The starting design is a 112-residue nanobody directed at an acylphosphatase from Leptospiraceae.

Target sequence: MDSASPQISSLRIVVHGRVQGVGFRQFTAGKARQYRIRGQVRNMPDGTVECIALADEATMKRFLADLQKGPLFSRVDRVITEKIQATEVPDFRIVY

Starting nanobody: EVQLVESGGGLVQAGGSLRLSCVASGITISGHNMAWYRQPPGNERDWVATIHRRLIAYADSVKGRFTVSRDNAKNTLYLQMNSLEPEDTATYYCWDKWNDIWGQGTLVTVSS

A model of the two together, with the target as the first chain:
């Protein structure tokens, strides 16, 4: 049995495809609220959507599966994840 | 107008430390969504760290070795780099994501 408390996993997620101008950030924030995920999401100048998410491993897997589907009228070509170290934050925000 | 100027780069031995500064002028950066990126020689620009309000996030490759901070009184973003490795060799850029403004970069060379 692991003697340490369960840890929040943190990922930097970059979503490629037709993902800007299709409600992707709002979709992401909606899922984050549903799962109580902390972090932020923004559009990147290169046409991708960047999300920083803090959640336990099981919740993160569900979240990533939802991001892979995306909202109506999106096309998700690739979801790149990178393990990160992040500070705790109180909420999930759409940012610029 | 708004300008970001990085400094503090240079040549350092592996295991050493450097502190990079990104001084903003023309705007106050307090609370801004800011990032550090680096571009190794001959490679693409890679994300290093983000700071936005309470959110501070680091690439796994620099975890535990690099610390980003912001001094609002000096309108400056810092990157403290400890336990430097040759793979950290790169030009380091600060980015004000809010205004989409990049600095010119400061070169860090880590030798063995």
């Amino acid at each position: 049995m692991d003697s340490a408390s369960p840890q929040i996993s943190s990922l930097r997620i970059v979503v490629h495809g037709r993902v800007q101008g299709v409600g992707f950030r709002q979709f992401t924030a909606g899922k984050a609220r549903q799962y109580r995920i902390r972090g932020q999401v923004r559009n990147m100048p290169d046409g991708t959507v960047e999300c920083i998410a803090l959640a336990d491993e099981a919740t993160m897997k569900r979240f990533l599966a939802d991001l892979q589907k995306g909202p109506l009228f999106s096309r998700v070509d690739r979801v790149i994840t990178e393990k990160i170290q992040a500070t705790e934050v109180p909420d999930f925000r759409i940012v610029y | 107008e708004v300008q970001l100027v990085e400094s503090g780069g240079g040549l350092v031995q592996a295991g050493g430390s450097l502190r990079l500064s990104c001084v903003a002028s023309g705007i106050t950066i307090s609370g801004h969504n800011m990032a550090w990126y680096r571009q190794p020689p001959g490679n693409e620009r890679d994300w290093v760290a983000t700071i936005h309000r309470r959110l501070i996030a680091y690439a796994d490759s620099v975890k535990g070795r690099f610390t980003v901070s912001r001094d609002n009184a000096k309108n400056t973003l810092y990157l403290q780099m400890n336990s430097l490795e040759p793979e950290d060799t790169a030009t380091y850029y600060c980015w004000d994501k809010w205004n989409d403004i990049w600095g010119q970069g400061t070169l860090v060379t880590v030798s063995s």

Numbering runs sequentially along each chain, without an antibody scheme, and every mutation is in the nanobody. All structures and outcomes here come from prediction, not from measurement.

The nanobody's CDR2 loop lies along the target's edge, where main-chain hydrogen bonds pair its Ile56, Tyr58 and framework Asp60 with target Thr87, Gln85 and Lys83. Framework Trp47 rests on target Arg12, Glu82 and Ile84. In CDR3, Lys97 forms a salt bridge with target Glu50 but also lies near the like charge of target Arg42. Each design is compared with the parent, the best so far, which is initially this one.

## Design 1

Asparagine 33 changes to methionine, arginine 54 to serine and aspartate 100 to glutamine. Asn33, in CDR1, grazes target Gln40, Arg42, Val95 and Tyr96. Arg54 packs on target Pro90 and hydrogen-bonds through its backbone to target Thr87, while Asp100 brushes target Pro45. The modelled interface deteriorates sharply. No reliable pose emerges, and no single mutation can be blamed.

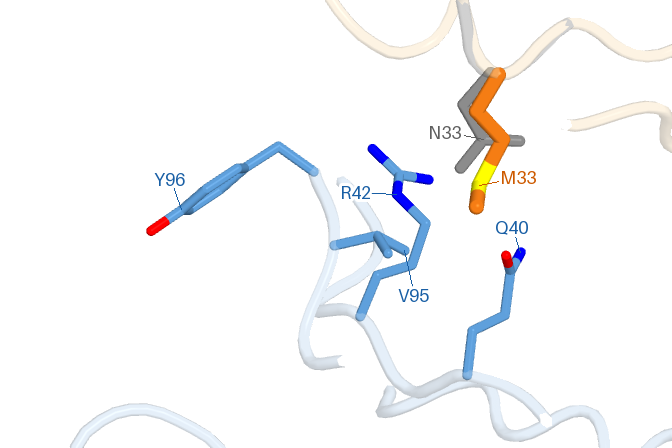
Asparagine 33 to methionine, overlaid on the parent's pose, with the old side chain gray, the new one orange, and target Gln40, Arg42, Val95 and Tyr96 blue. Each close-up shows one of several predicted models, with close polar atoms joined by dashes; the description keeps to bonds found in a majority of the models.

## Design 2

Three CDR2 residues change: threonine 50 to serine, leucine 55 to isoleucine and tyrosine 58 to alanine. Thr50 touches target Ile52, Leu55 touches target Gln40, Ile52 and Val89, and Tyr58 pairs with the backbone of target Gln85. Computed binding falls steeply, leaving the placement uncertain. Trimming or reshaping both contacts with target Ile52 may loosen the packing.

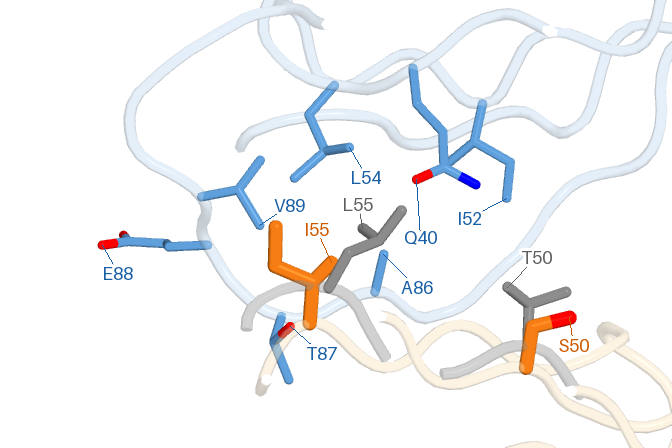
Leucine 55 to isoleucine and threonine 50 to serine, on the parent's pose near target Gln40, Ile52 and Val89.

## Design 3

Tryptophan 98, which only skims target Tyr96, changes to aspartate. This design comes out far behind in the prediction and has no dependable pose. So light a contact does not explain the loss.

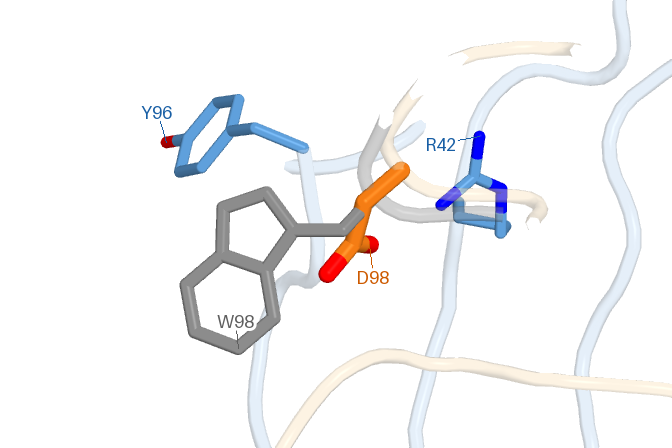
Tryptophan 98 to aspartate, beside target Arg42 and Tyr96.

## Design 4

Asparagine 33 to methionine is now tested alone, at the fringe of target Gln40 and Arg42. It is predicted to diminish binding greatly, and the complex cannot be placed with confidence. A longer, nonpolar side chain probably suits these polar neighbours poorly. This mutation would have sufficed to set back design 1.

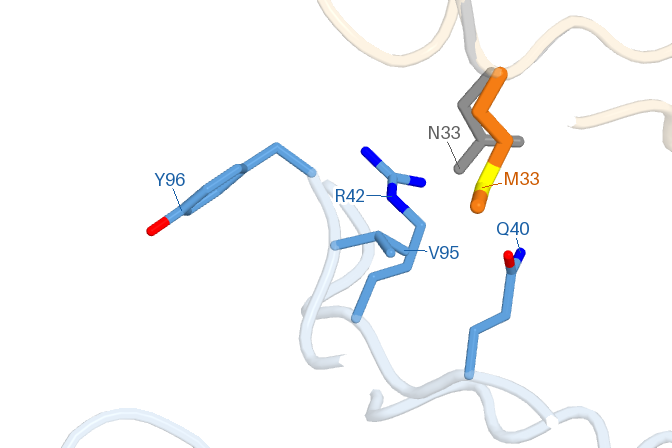
Asparagine 33 to methionine, on the parent's pose among target Gln40, Arg42, Val95 and Tyr96.

## Design 5

Asparagine 33 to methionine is joined by histidine 52 to glycine and tryptophan 98 to leucine. Asn33 and Trp98 make only glancing contacts, but His52 hydrogen-bonds to target Gln40 and packs on target Val95. The design is predicted to bind much more weakly, with no settled pose. Glycine cannot supply histidine's side-chain contacts, although Met33 alone could account for the result.

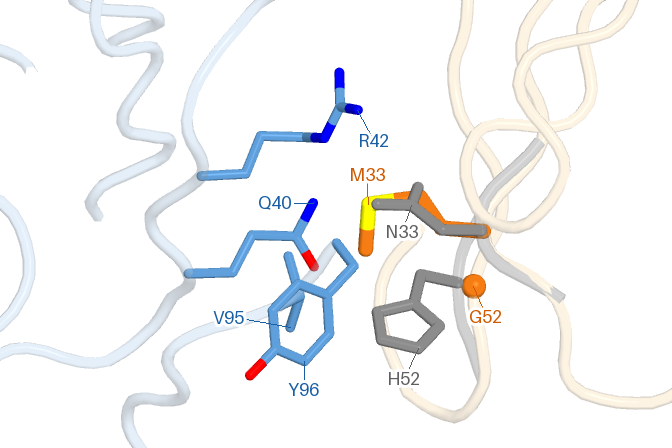
Asparagine 33 to methionine and histidine 52 to glycine, on the parent's pose near target Gln40, Arg42 and Val95.

## Design 6

Alanine 57, packed against target Ala86, changes to leucine. Computed binding drops a long way, and no convincing complex forms. Ala57 sits between two residues whose backbones pair with the target, so extra bulk may hold the chains apart.

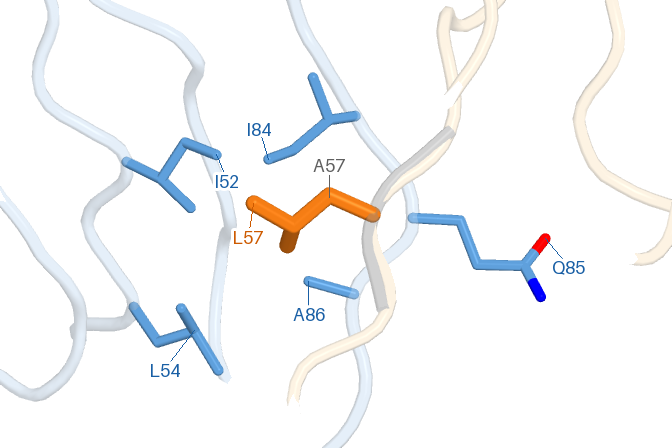
Alanine 57 to leucine, on the parent's pose near target Ile52, Ile84 and Ala86.

## Design 7

Arginine 53 changes to tyrosine, alanine 57 to tryptophan and tryptophan 95 to phenylalanine. Arg53 lies near the like charge of target Arg93, Ala57 meets target Ala86, and Trp95 covers target Met44 and Pro45. The modelled interface deteriorates badly and the pose is unresolved. Crowding at 57 plausibly outweighs any relief of repulsion, but the effects cannot be separated.

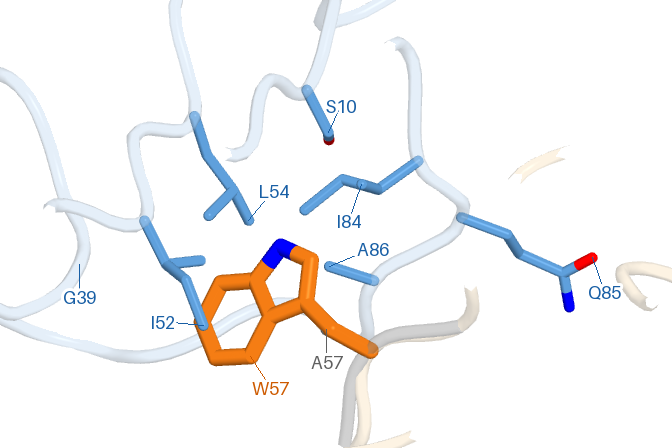
Alanine 57 to tryptophan, on the parent's pose near target Ile52, Leu54, Ile84 and Ala86.

## Design 8

Arginine 54, which contacts target Thr87 and Pro90, changes to isoleucine. The design comes out behind in the prediction, without a trustworthy pose. Isoleucine retains the backbone atoms that bond to the target, so the loss probably reflects arginine's reach, flexibility or charge.

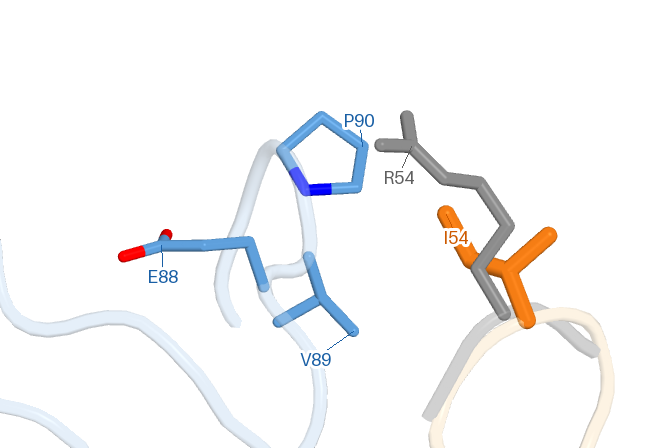
Arginine 54 to isoleucine, beside target Glu88, Val89 and Pro90.

## Design 9

Arginine 54 changes to tyrosine, again at the contact with target Pro90. Computed binding goes down markedly, and the docking is uncertain. Aromatic rings often stack well on proline, but this one apparently cannot stand in for a flexible, charged chain.

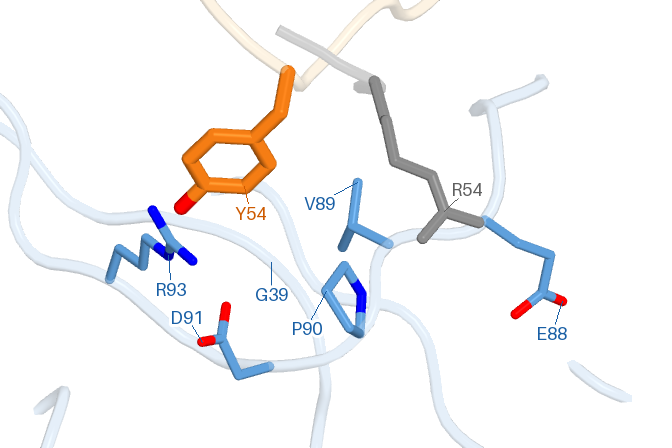
Arginine 54 to tyrosine, near target Glu88, Pro90, Asp91 and Arg93.

## Design 10

Tryptophan 98, just within reach of target Tyr96, changes to glutamate. Much weaker binding is predicted, with no firm placement. This parent tolerates neither acidic residue here, for reasons the contacts do not reveal.

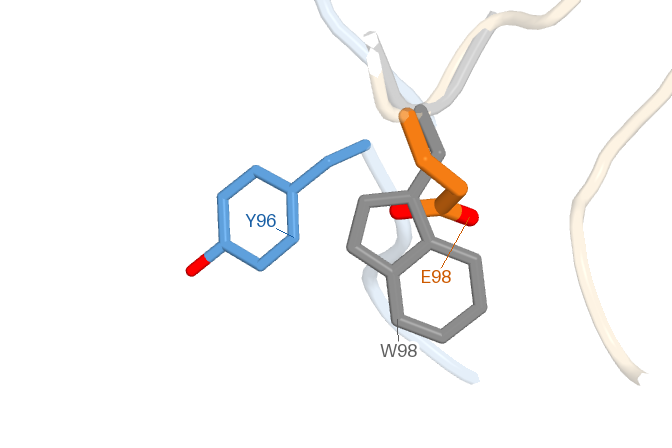
Tryptophan 98 to glutamate, on the parent's pose beside target Tyr96.

## Design 11

Tryptophan 95, which lies on target Met44 and Pro45, changes to glutamine. The mutation is predicted to diminish binding severely, and no reliable pose remains. A smaller, polar side chain is probably a poor cover for this nonpolar patch.

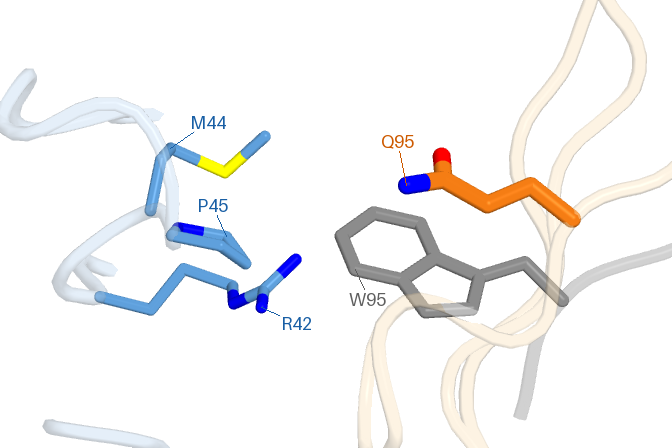
Tryptophan 95 to glutamine, facing target Arg42, Met44 and Pro45.

## Design 12

Arginine 54, against target Pro90, changes to phenylalanine. The design falls well behind in the prediction and lacks a clear pose. Three uncharged replacements have now lost ground individually, suggesting that nonpolar contact with the proline is not enough.

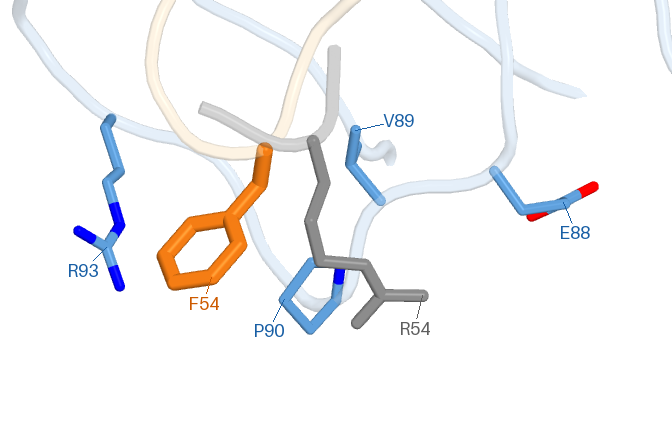
Arginine 54 to phenylalanine, near target Glu88, Val89, Pro90 and Arg93.

## Design 13

Asparagine 33 changes to aspartate, isoleucine 56 to histidine and tyrosine 58 to arginine. Asn33 sits loosely by target Gln40 and Arg42. Ile56 packs on target Thr87 and shares backbone hydrogen bonds with it, and Tyr58 pairs with the backbone of target Gln85. The modelled interface improves greatly, and this design becomes the parent.

Asp33 hydrogen-bonds to target Gln40 and packs against target Arg42, forming a salt bridge with it. His56 and Arg58 keep their predecessors' contacts, as side-chain changes can where pairing uses the backbone. Elsewhere, the nanobody's Asp60 gains a hydrogen bond to target Gln85, and its Lys97 loses the close like-charge encounter with target Arg42. Matching that arginine with a negative charge is a plausible source of the gain, though none of the three mutations is tested alone.

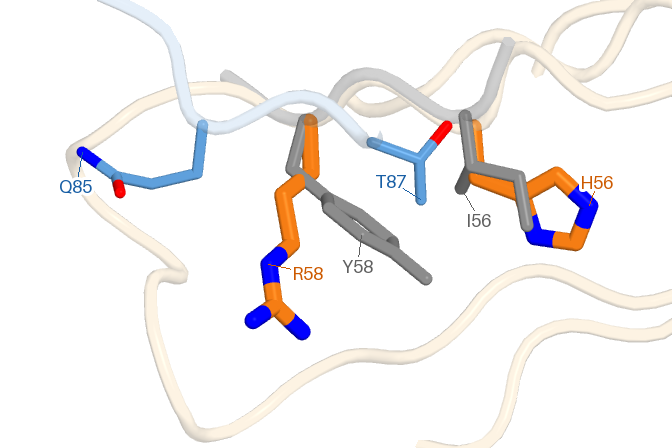
Isoleucine 56 to histidine and tyrosine 58 to arginine, alongside target Gln85 and Thr87.

## Design 14

In the new parent, arginine 54 changes to glutamine, leucine 55 to tyrosine and aspartate 100 to tyrosine. Arg54 contacts target Thr87 and Pro90, Leu55 nestles among target Gln40, Ile52 and Val89, and Asp100 packs on target Pro45. Computed binding goes down sharply, with no credible pose. Losing Arg54 or crowding the space around 55 could each contribute.

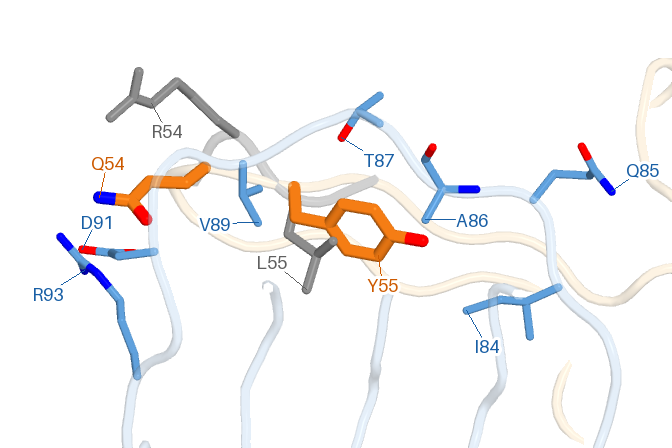
Leucine 55 to tyrosine and arginine 54 to glutamine, on the parent's pose near target Ala86, Thr87 and Val89.

## Design 15

Threonine 50 changes to alanine, arginine 54 to leucine and arginine 58 to glutamine. The original residues contact target Ile52, Pro90 and Gln85, respectively. The modelled interface deteriorates heavily, and the placement is doubtful. This fits the earlier sensitivity of position 54, although reduced packing at 50 may also matter.

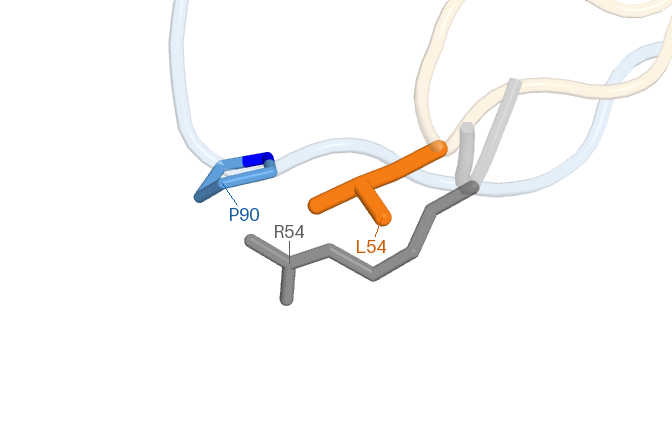
Arginine 54 to leucine, on the parent's pose beside target Pro90.

## Design 16

Alanine 57, still against target Ala86, changes to serine. The design is predicted to bind far more weakly and finds no secure pose. Serine adds only a hydroxyl, which may be costly to bury without a partner. Together with design 6, this suggests that the site needs a side chain both small and nonpolar.

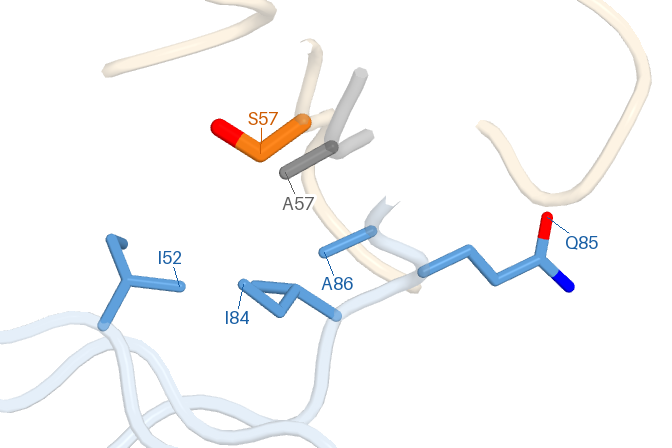
Alanine 57 to serine, near target Ile52, Ile84, Gln85 and Ala86.

## Design 17

Tryptophan 98 changes to aspartate, this time in a parent where the tryptophan hydrogen-bonds to the backbone of target Tyr96. The mutation is predicted to boost binding, and it is carried forward.

Asp98 trades that bond for a salt bridge with target Arg42, which now has two acidic partners. The same mutation caused a large predicted loss in design 3. Perhaps the three mutations inherited from design 13 steady the complex enough for Asp98 to engage the arginine. A mutation's value can depend on the sequence around it.

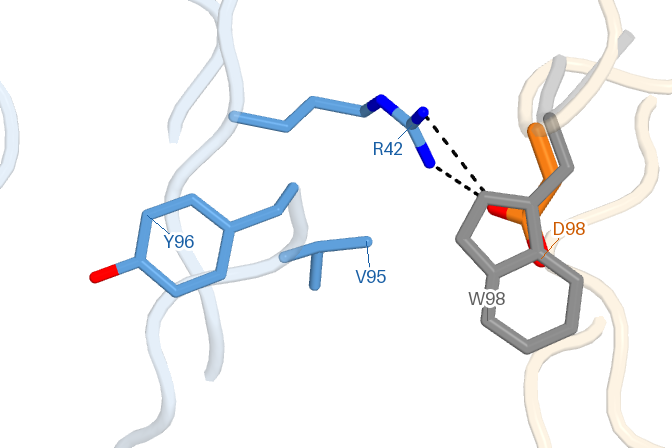
Tryptophan 98 to aspartate, with target Arg42, Val95 and Tyr96.

## Design 18

Histidine 56 reverts to isoleucine, alanine 57 changes to leucine and aspartate 98 to serine. His56 pairs with target Thr87, Ala57 packs on target Ala86, and Asp98 bridges to target Arg42. The design comes out far behind in the prediction, with no dependable pose. Serine cannot form the salt bridge, and Leu57 was already costly alone, so the result says little about position 56.

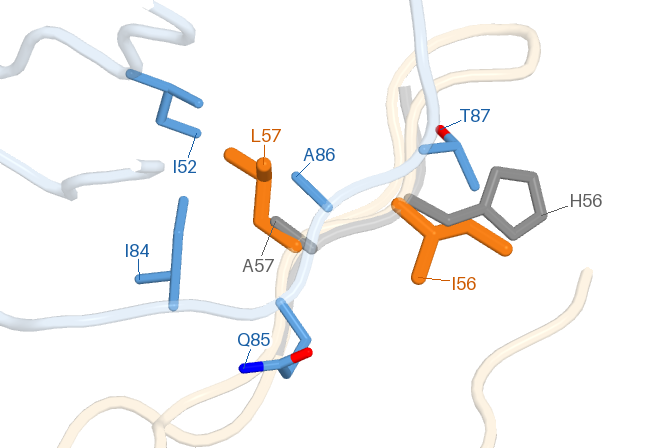
Alanine 57 to leucine and histidine 56 to isoleucine, on the parent's pose near target Ile84, Ala86 and Thr87.

## What the target asks of a binder

Design 17 is the best overall, far ahead of the start in the prediction and with a confidently modelled interface. It carries four new residues: Asp33, His56, Arg58 and Asp98.

Final nanobody: EVQLVESGGGLVQAGGSLRLSCVASGITISGHDMAWYRQPPGNERDWVATIHRRLHARADSVKGRFTVSRDNAKNTLYLQMNSLEPEDTATYYCWDKDNDIWGQGTLVTVSS

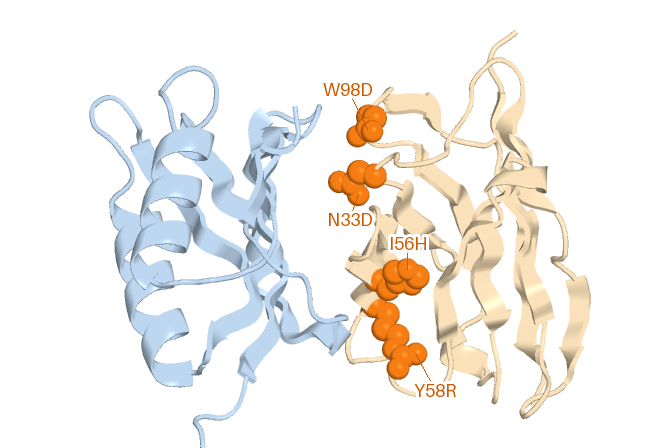
The final complex, with the target pale blue, the nanobody pale orange and the side chains that differ from the start as orange spheres.

The predictions favor negative charge around target Arg42, supplied by the nanobody's Asp33 and, in the background of design 13, Asp98. This holds even though Asp33 also lies near target Glu50, which pairs with the nanobody's Lys97.

The favored design also preserves backbone pairing from nanobody positions 56, 58 and 60 to target Thr87, Gln85 and Lys83. Side chains at 56 and 58 have some freedom, whereas 57 appears to need alanine's small, nonpolar group. The predictions prefer long, charged Arg54 beside target Pro90 and broad, aromatic Trp95 over target Met44 and Pro45. The nanobody's Trp47, Thr50, His52 and Leu55 supply further packing, though none was varied alone.

The changes to avoid, on this computed evidence, are methionine at 33, uncharged replacements at 54, added bulk or polarity at 57, glutamine at 95, and an acid at 98 without the supporting mutations.